# Editing a minibinder against TsaE

The surface this binder covers is built mostly from loops, where exposed leucine, phenylalanine and tryptophan side chains sit among arginines and acidic residues. It belongs to TsaE, a tRNA threonylcarbamoyladenosine biosynthesis protein from Gemmatimonadota.

Target sequence: MISLLDEAGLAGRALEFGRTLASGDVVWLEGELGAGKTTFVKALVQGLGVTTPATSPTYGLVHHYDAPGGPVYHVDCFRLRTPEEARDLDWETLCTGAALLIEWPERAGAWAPRASRRVLLAHTANPDVRRVEFV

Starting binder: GLLTEEDAEDVLDEMDGLIDDYLDELLAATDDEDEKEMYRDMAEDLKRMLKKMAEEFLAEGEYTKEVLEKNSKDMFKDFKEKVGPQ

This is the structural model for those sequences.
């Protein structure tokens, strides 16, 4: 499903998408830098019932949200220098939460869990509109 | 106005300056040589991403300078959130 959405529409759709996630879902968030993936995540987790800011046990890579259905993990692989740096993450535990959200999964190589849900964000010729595709 | 090659060059030159200024901030915030090398590599990666985006926008022929500027600034903003001194 492809939609062309402004910022408010994107937030609303992300919230709705979050409501559809179930335990064991792995979401790959794909798209170029600046396409709105991190903002999409913030609205998405509200759909899972998150009301508090993320916490991180280690700086910058894994973000932990508390949701009624269990922890929601957001892993941002942008800063990974090699796929081997993703080897040290506890992927088994990260997959046990209410959802696992991964930005830049390709930078984690084979270590990133296979997606059950994929979201692609892209620019359009309108600077206020993004293209979002739910695969 | 549709985006011209001159427009794209102007936007990329401006962004290169902003990225270089931010890189100076990152380098000043650390004494770790491995971290400095990482920051230099990431700044160069950002410049390549911007150039690729500008080339794609030019090739597709439906984008304006304003769209390239907005998306370039969004890309840099996201970069700063992901690559920060701390």
């Amino acid at each position: 499903m492809i939609s062309l959405l402004d910022e408010a529409g994107l937030a609303g759709r992300a919230l709705e998408f979050g409501r559809t996630l179930a335990s064991g879902d792995v979401v790959w968030l794909e798209g170029e830098l600046g396409a709105g993936k991190t903002t999409f995540v913030k609205a998405l987790v509200q759909g899972l019932g998150v009301t508090t800011p993320a916490t991180s046990p280690t700086y910058g890579l894994v973000h932990h949200y508390d949701a009624p259905g269990g922890p929601v993990y957001h892993v941002d692989c942008f800063r990974l220098r090699t796929p081997e740096e993703a080897r040290d993450l506890d992927w088994e535990t990260l997959c046990t939460g209410a959802a696992l959200l991964i930005e830049w999964p390709e930078r984690a190589g084979a270590w990133a869990p296979r997606a059950s849900r994929r979201v692609l964000l892209a620019h359009t010729a309108n600077p206020d509109v993004r293209r979002v595709e739910f695969v | 106005g549709l985006l011209t090659e001159e427009d794209a060059e102007d936007v990329l030159d401006e962004m290169d300056g902003l990225i270089d200024d931010y890189l100076d901030e990152l380098l000043a915030a650390t004494d770790d040589e491995d971290e400095k090398e990482m920051y230099r590599d990431m700044a160069e990666d950002l410049k390549r991403m911007l150039k690729k985006m500008a080339e794609e926008f030019l090739a597709e022929g439906e984008y304006t300078k304003e769209v390239l500027e907005k998306n370039s600034k969004d890309m840099f903003k996201d970069f700063k959130e992901k690559v920060g001194p701390q």

The 86-residue minibinder lays its second and third helices across TsaE's L33, F78 and W104, while the loop between those helices reaches the target's A125. All structures and outcomes here come from computer prediction, not measurement, and real binding may differ.

Each round edits the current lead, the best design so far. Edits are always to the binder.

## Round 1: M53K, E56R and N71Q

M53 in helix 2 and N71 in helix 3 both rest against TsaE's H123, while E56 in helix 2 sits near the like-charged target E32. Predicted affinity is higher, and this becomes the current lead.

K53 forms a salt bridge with target E32, which R56 only grazes. Q71 keeps its packing and hydrogen-bonds to the backbone of target T124. Better charge matching and the new bond probably outweigh some packing lost elsewhere, though no single edit can be credited.

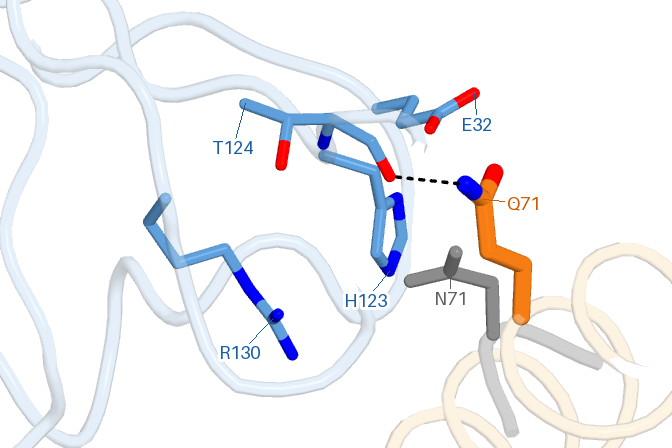
N71Q, with the old side chain gray, the new one orange, and target E32, H123, T124 and R130 blue. Throughout, dashed lines are the polar contacts of just the one model drawn; the text counts only contacts that most of the models share.

## Round 2: D34E, Y63H and F79I

D34 in helix 2 brushes target R81, Y63 in the loop touches target A125, and F79 in helix 3 covers target L33 and F78. The combination has lower predicted affinity and is dropped.

I79 keeps the same partners, but E34 and H63 hold no steady contact, and binder D45 loses its salt bridge to target R107. Smaller side chains at 63 and 79 may loosen the fit.

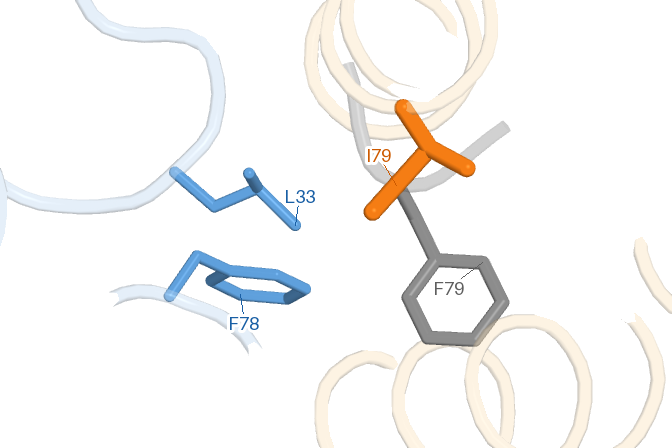
F79I beside target L33 and F78.

## Round 3: M49P, Q71D and Q86I

M49 in helix 2 skims target L33, F78 and R107. Q71 engages target H123 and T124, and the terminal Q86 touches target Y59. Predicted affinity is far lower, so the lead stands.

P49 and I86 have no stable partners, while D71 loses the backbone bond and brings negative charge near target E32. Repulsion and a proline-distorted helix could both contribute.

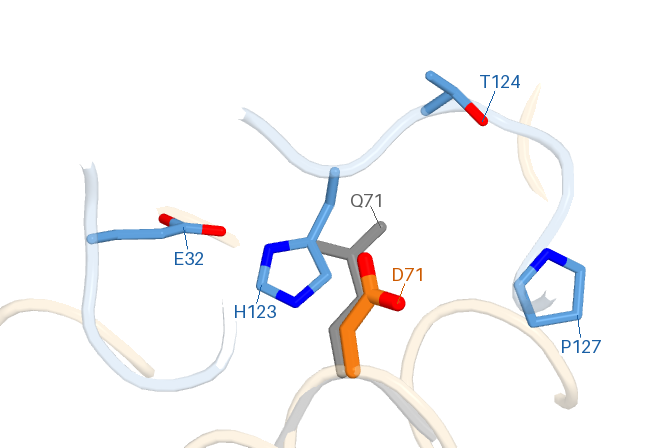
Q71D with target E32, H123, T124 and P127.

## Round 4: E35L

E35, in helix 2, just reaches target Y59. Leucine leaves predicted affinity about the same and is not kept. It finds no lasting contact, so its hydrophobic surface probably goes unused.

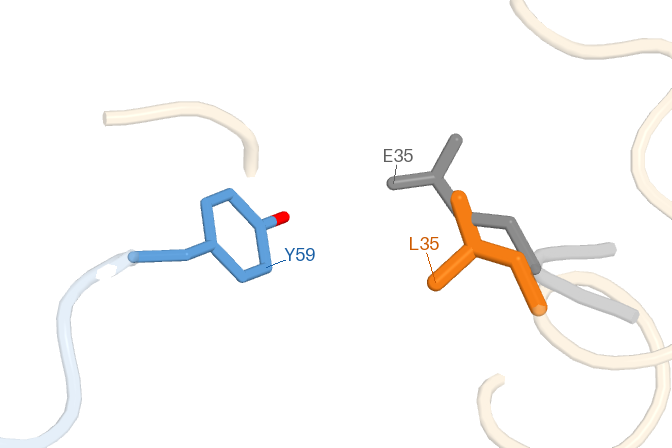
E35L near target Y59.

## Round 5: D78L

Binder D78, in helix 3, lies against target L33 and G34 and hydrogen-bonds to the glycine's backbone. With leucine, predicted affinity is lower, and the aspartate stays.

L78 touches only target L33, and binder D74 loses its salt bridge to target R130. Contacts appear elsewhere, but they seem not to compensate for a side chain that cannot accept a hydrogen bond.

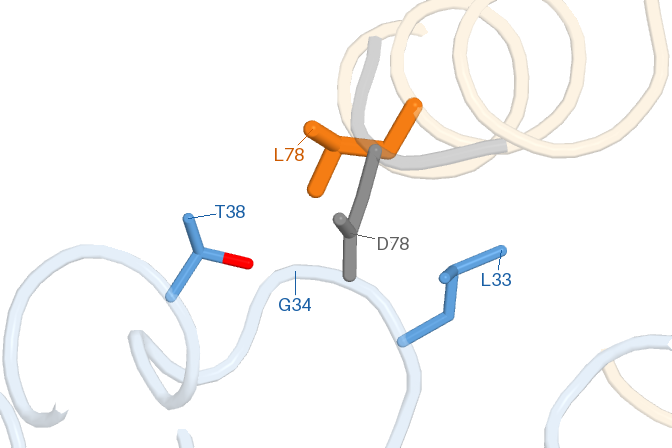
D78L with target L33, G34 and T38.

## Round 6: D45E

D45, in helix 2, forms a salt bridge with target R107. Glutamate gives higher predicted affinity and joins the current lead.

The pairing is the same, so the contacts alone don't explain the gain. An extra methylene may let the carboxylate meet the arginine with less strain.

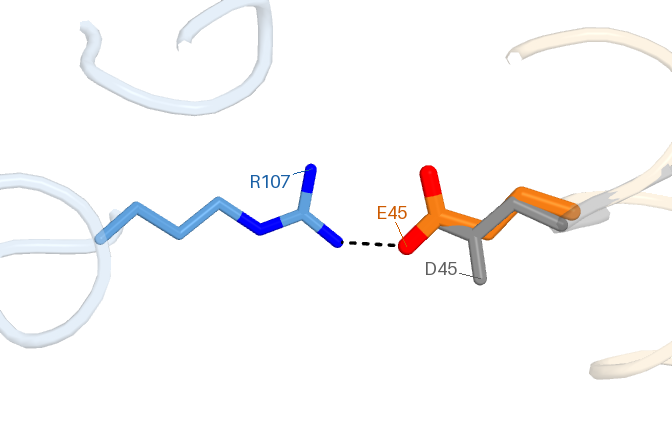
D45E beside target R107.

## Round 7: V83I

V83, late in helix 3, leans on target F78. Predicted affinity hardly moves, and valine remains. I83 also reaches target R79, but binder M42 loses its contact there, which may make this an even trade.

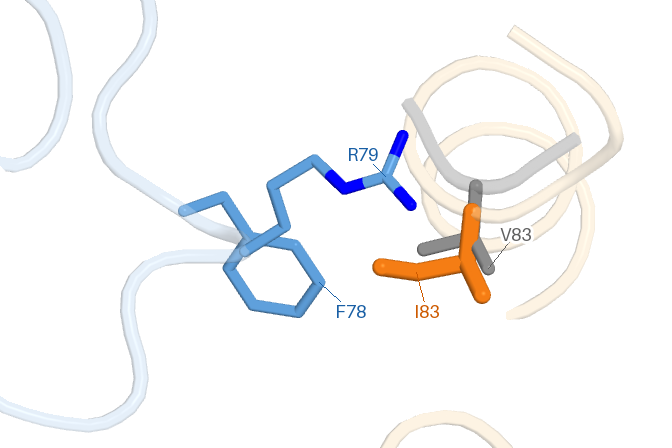
V83I with target F78 and R79.

## Round 8: E45Y, Q71S and D78S

E45 pairs with target R107, while Q71 and D78 bond to the backbone at target T124 and G34, respectively. This variant has much lower predicted affinity and is discarded.

Y45 moves against target F78. The serines keep some packing but appear too short for the backbone bonds. Losing these polar links probably explains the drop, though their shares can't be separated.

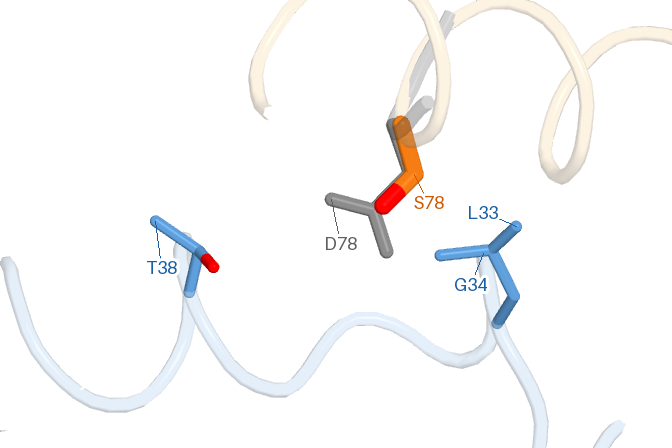
D78S with target L33, G34 and T38.

## Round 9: D74N

D74, in helix 3, makes a salt bridge with target R130. Predicted affinity is essentially unchanged, and the edit is set aside. N74 only brushes target G34, H123 and R130, suggesting that this bridge contributes little.

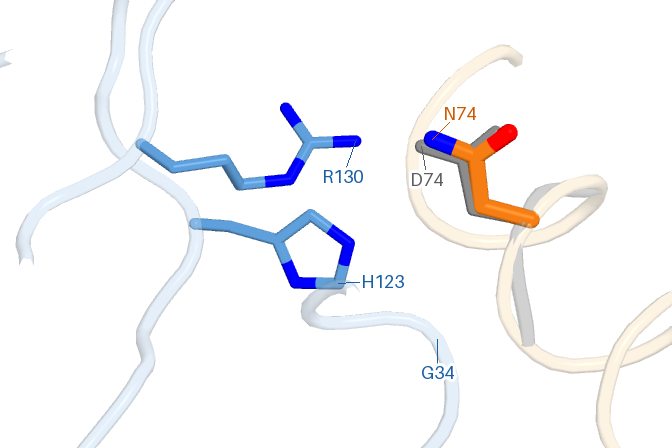
D74N near target G34, H123 and R130.

## Round 10: D74T, M75H and D78Y

Along helix 3, D74 pairs with target R130, M75 touches target L33, and D78 bonds to target G34. Predicted affinity comes out far lower, and the lead holds.

T74 and Y78 both touch target G34, and H75 gains a hydrogen bond to the backbone of target L33, but the bond to the glycine is gone. That loss, or crowding by the new rings, may be responsible.

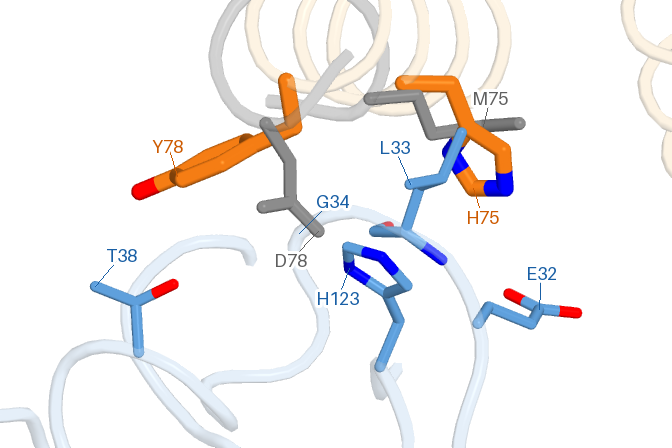
D78Y and M75H with target E32, L33, G34, T38 and H123.

## Round 11: E35D, E45D and Q71R

E35 has no steady partner, E45 pairs with target R107, and Q71 contacts target H123 and T124. Together the edits lower predicted affinity, and none is kept.

R71 preserves the glutamine's contacts and D35 stays unengaged, but D45 here loses the salt bridge. Undoing round 6 is a plausible cause, although the other edits may contribute.

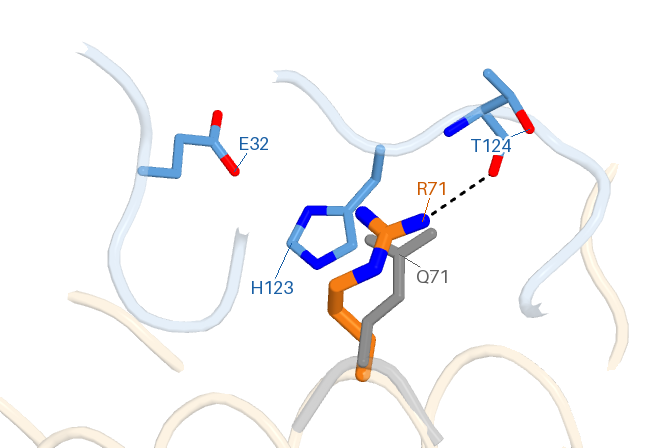
Q71R with target E32, H123 and T124.

## Round 12: D74E

This edit lengthens the acid paired with target R130. The result is similar predicted affinity, so D74 stays. E74 keeps the bridge and adds a hydrogen bond to target H123, perhaps offset by binder V67 slipping off target A125.

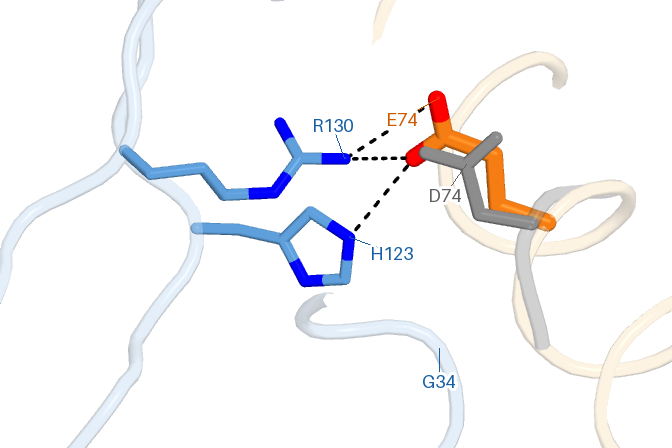
D74E near target G34, H123 and R130.

## Round 13: M38F

M38, in helix 2, rests on target R81. Predicted affinity is higher with phenylalanine, which enters the current lead.

F38 touches both target R79 and R81. Binder M42 lets go of target R79, while the backbones of binder K82 and V83 gain hydrogen bonds to it. Flat aromatic rings suit arginine side chains, and this one may hold the arginine in position for those bonds.

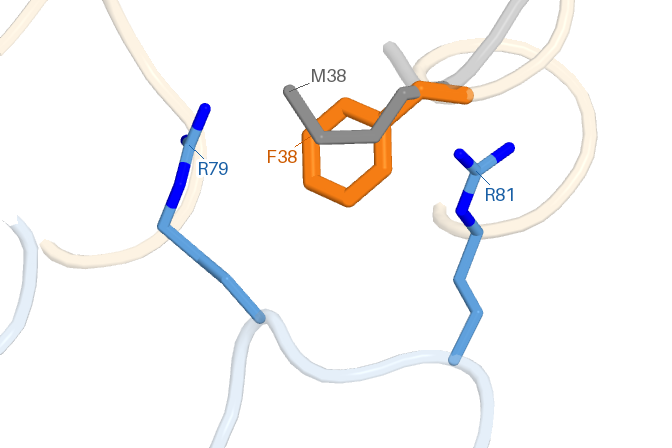
M38F beside target R79 and R81.

## Round 14: E37D

E37, in helix 2, makes glancing contact with target R81. Shortening it leaves predicted affinity level, and the lead is unchanged. D37 has no regular partner, so the original contact probably matters little.

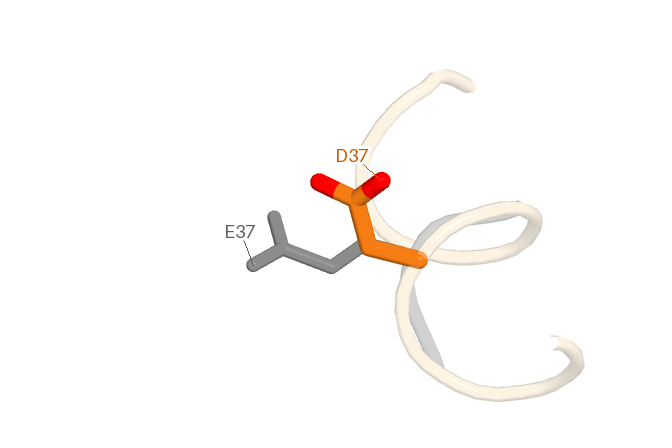
E37D, with no target residue close enough to draw.

## Round 15: D34E

In the current lead, D34 has no steady contact with TsaE. Predicted affinity stays about the same, and the edit is not adopted. E34 is equally unengaged, which suggests that the drop in round 2 comes from Y63H, F79I or both.

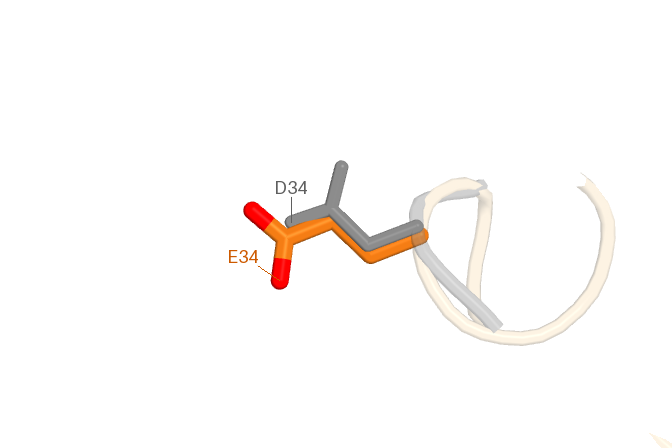
D34E, with no target residue near enough to show.

## Round 16: F38E, E45W and Q71S

F38 lies against target R79 and R81, E45 pairs with target R107, and Q71 bonds to target T124. Far lower predicted affinity rules this set out.

The binder shifts on the surface. E38 forms a salt bridge with target R79 and W45 settles on target L33 and F78, but the links to target R107 and T124 vanish, as do the backbone bonds from round 13. The new contacts apparently cannot replace them.

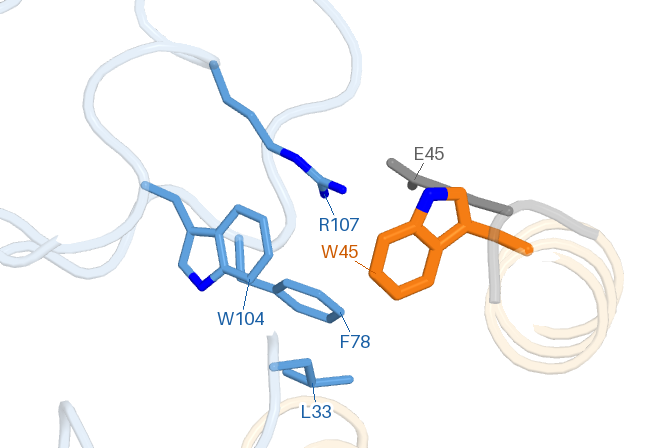
E45W with target L33, F78, W104 and R107.

## Round 17: E45M

E45, the partner of target R107, becomes an uncharged residue of similar reach. Predicted affinity is far lower, and glutamate stays.

M45 touches target F78 and R107 but cannot form a salt bridge. Because this edit comes alone, it is the clearest sign that the position needs a negative charge.

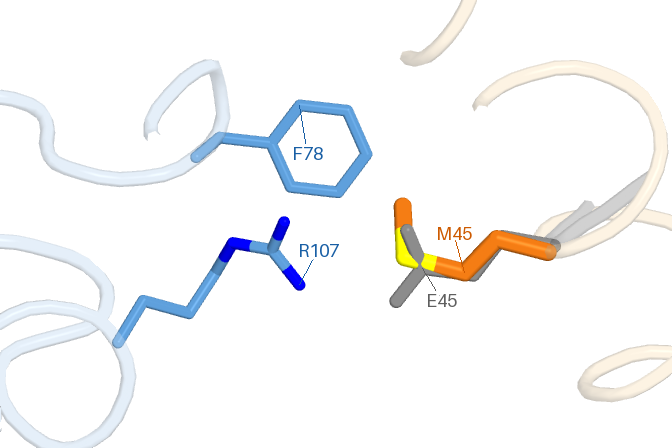
E45M beside target F78 and R107.

## The resulting design

The best design is the lead from round 13, carrying M38F, D45E, M53K, E56R and N71Q. Its predicted affinity is far higher than the starting binder's, and its interface is modelled with confidence.

Final sequence: GLLTEEDAEDVLDEMDGLIDDYLDELLAATDDEDEKEFYRDMAEELKRMLKKKAERFLAEGEYTKEVLEKQSKDMFKDFKEKVGPQ

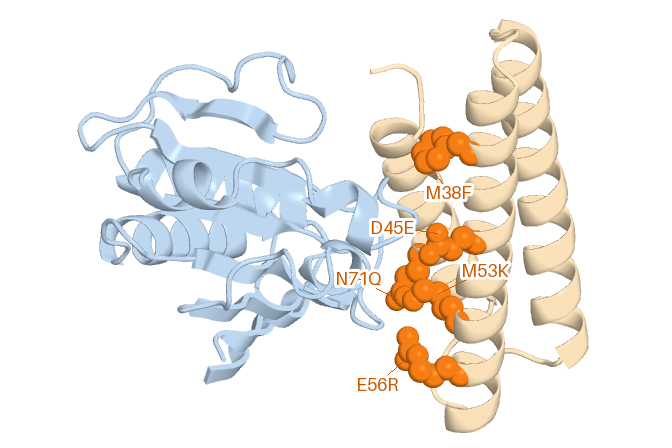
The final complex, with TsaE pale blue, the binder pale orange, and side chains that differ from the start as orange spheres.

## What TsaE wants from a binder

The predictions favor a hydrophobic center surrounded by well-placed polar groups. Binder M42, M49, M75, F79 and V83 cover target L33, F78 and W104, while binder K82, never edited, forms salt bridges with target D76 and E103.

Single edits support glutamate at binder position 45 for target R107, aspartate at 78 for the backbone of target G34, and phenylalanine at 38 against target R79 and R81. Positive residues at 53 and 56 near target E32, with a glutamine at 71 long enough to reach target T124, are favored as a group.

Binder positions 34, 35, 37, 74 and 83 tolerate the single edits tried, with no predicted gain. Above all, the predictions argue against trading the acids at 45 and 78 for uncharged side chains, even ones that still pack well. With less certainty, they also disfavor proline in helix 2, a short or acidic residue at 71, and shrinking the aromatics at 63 and 79 together.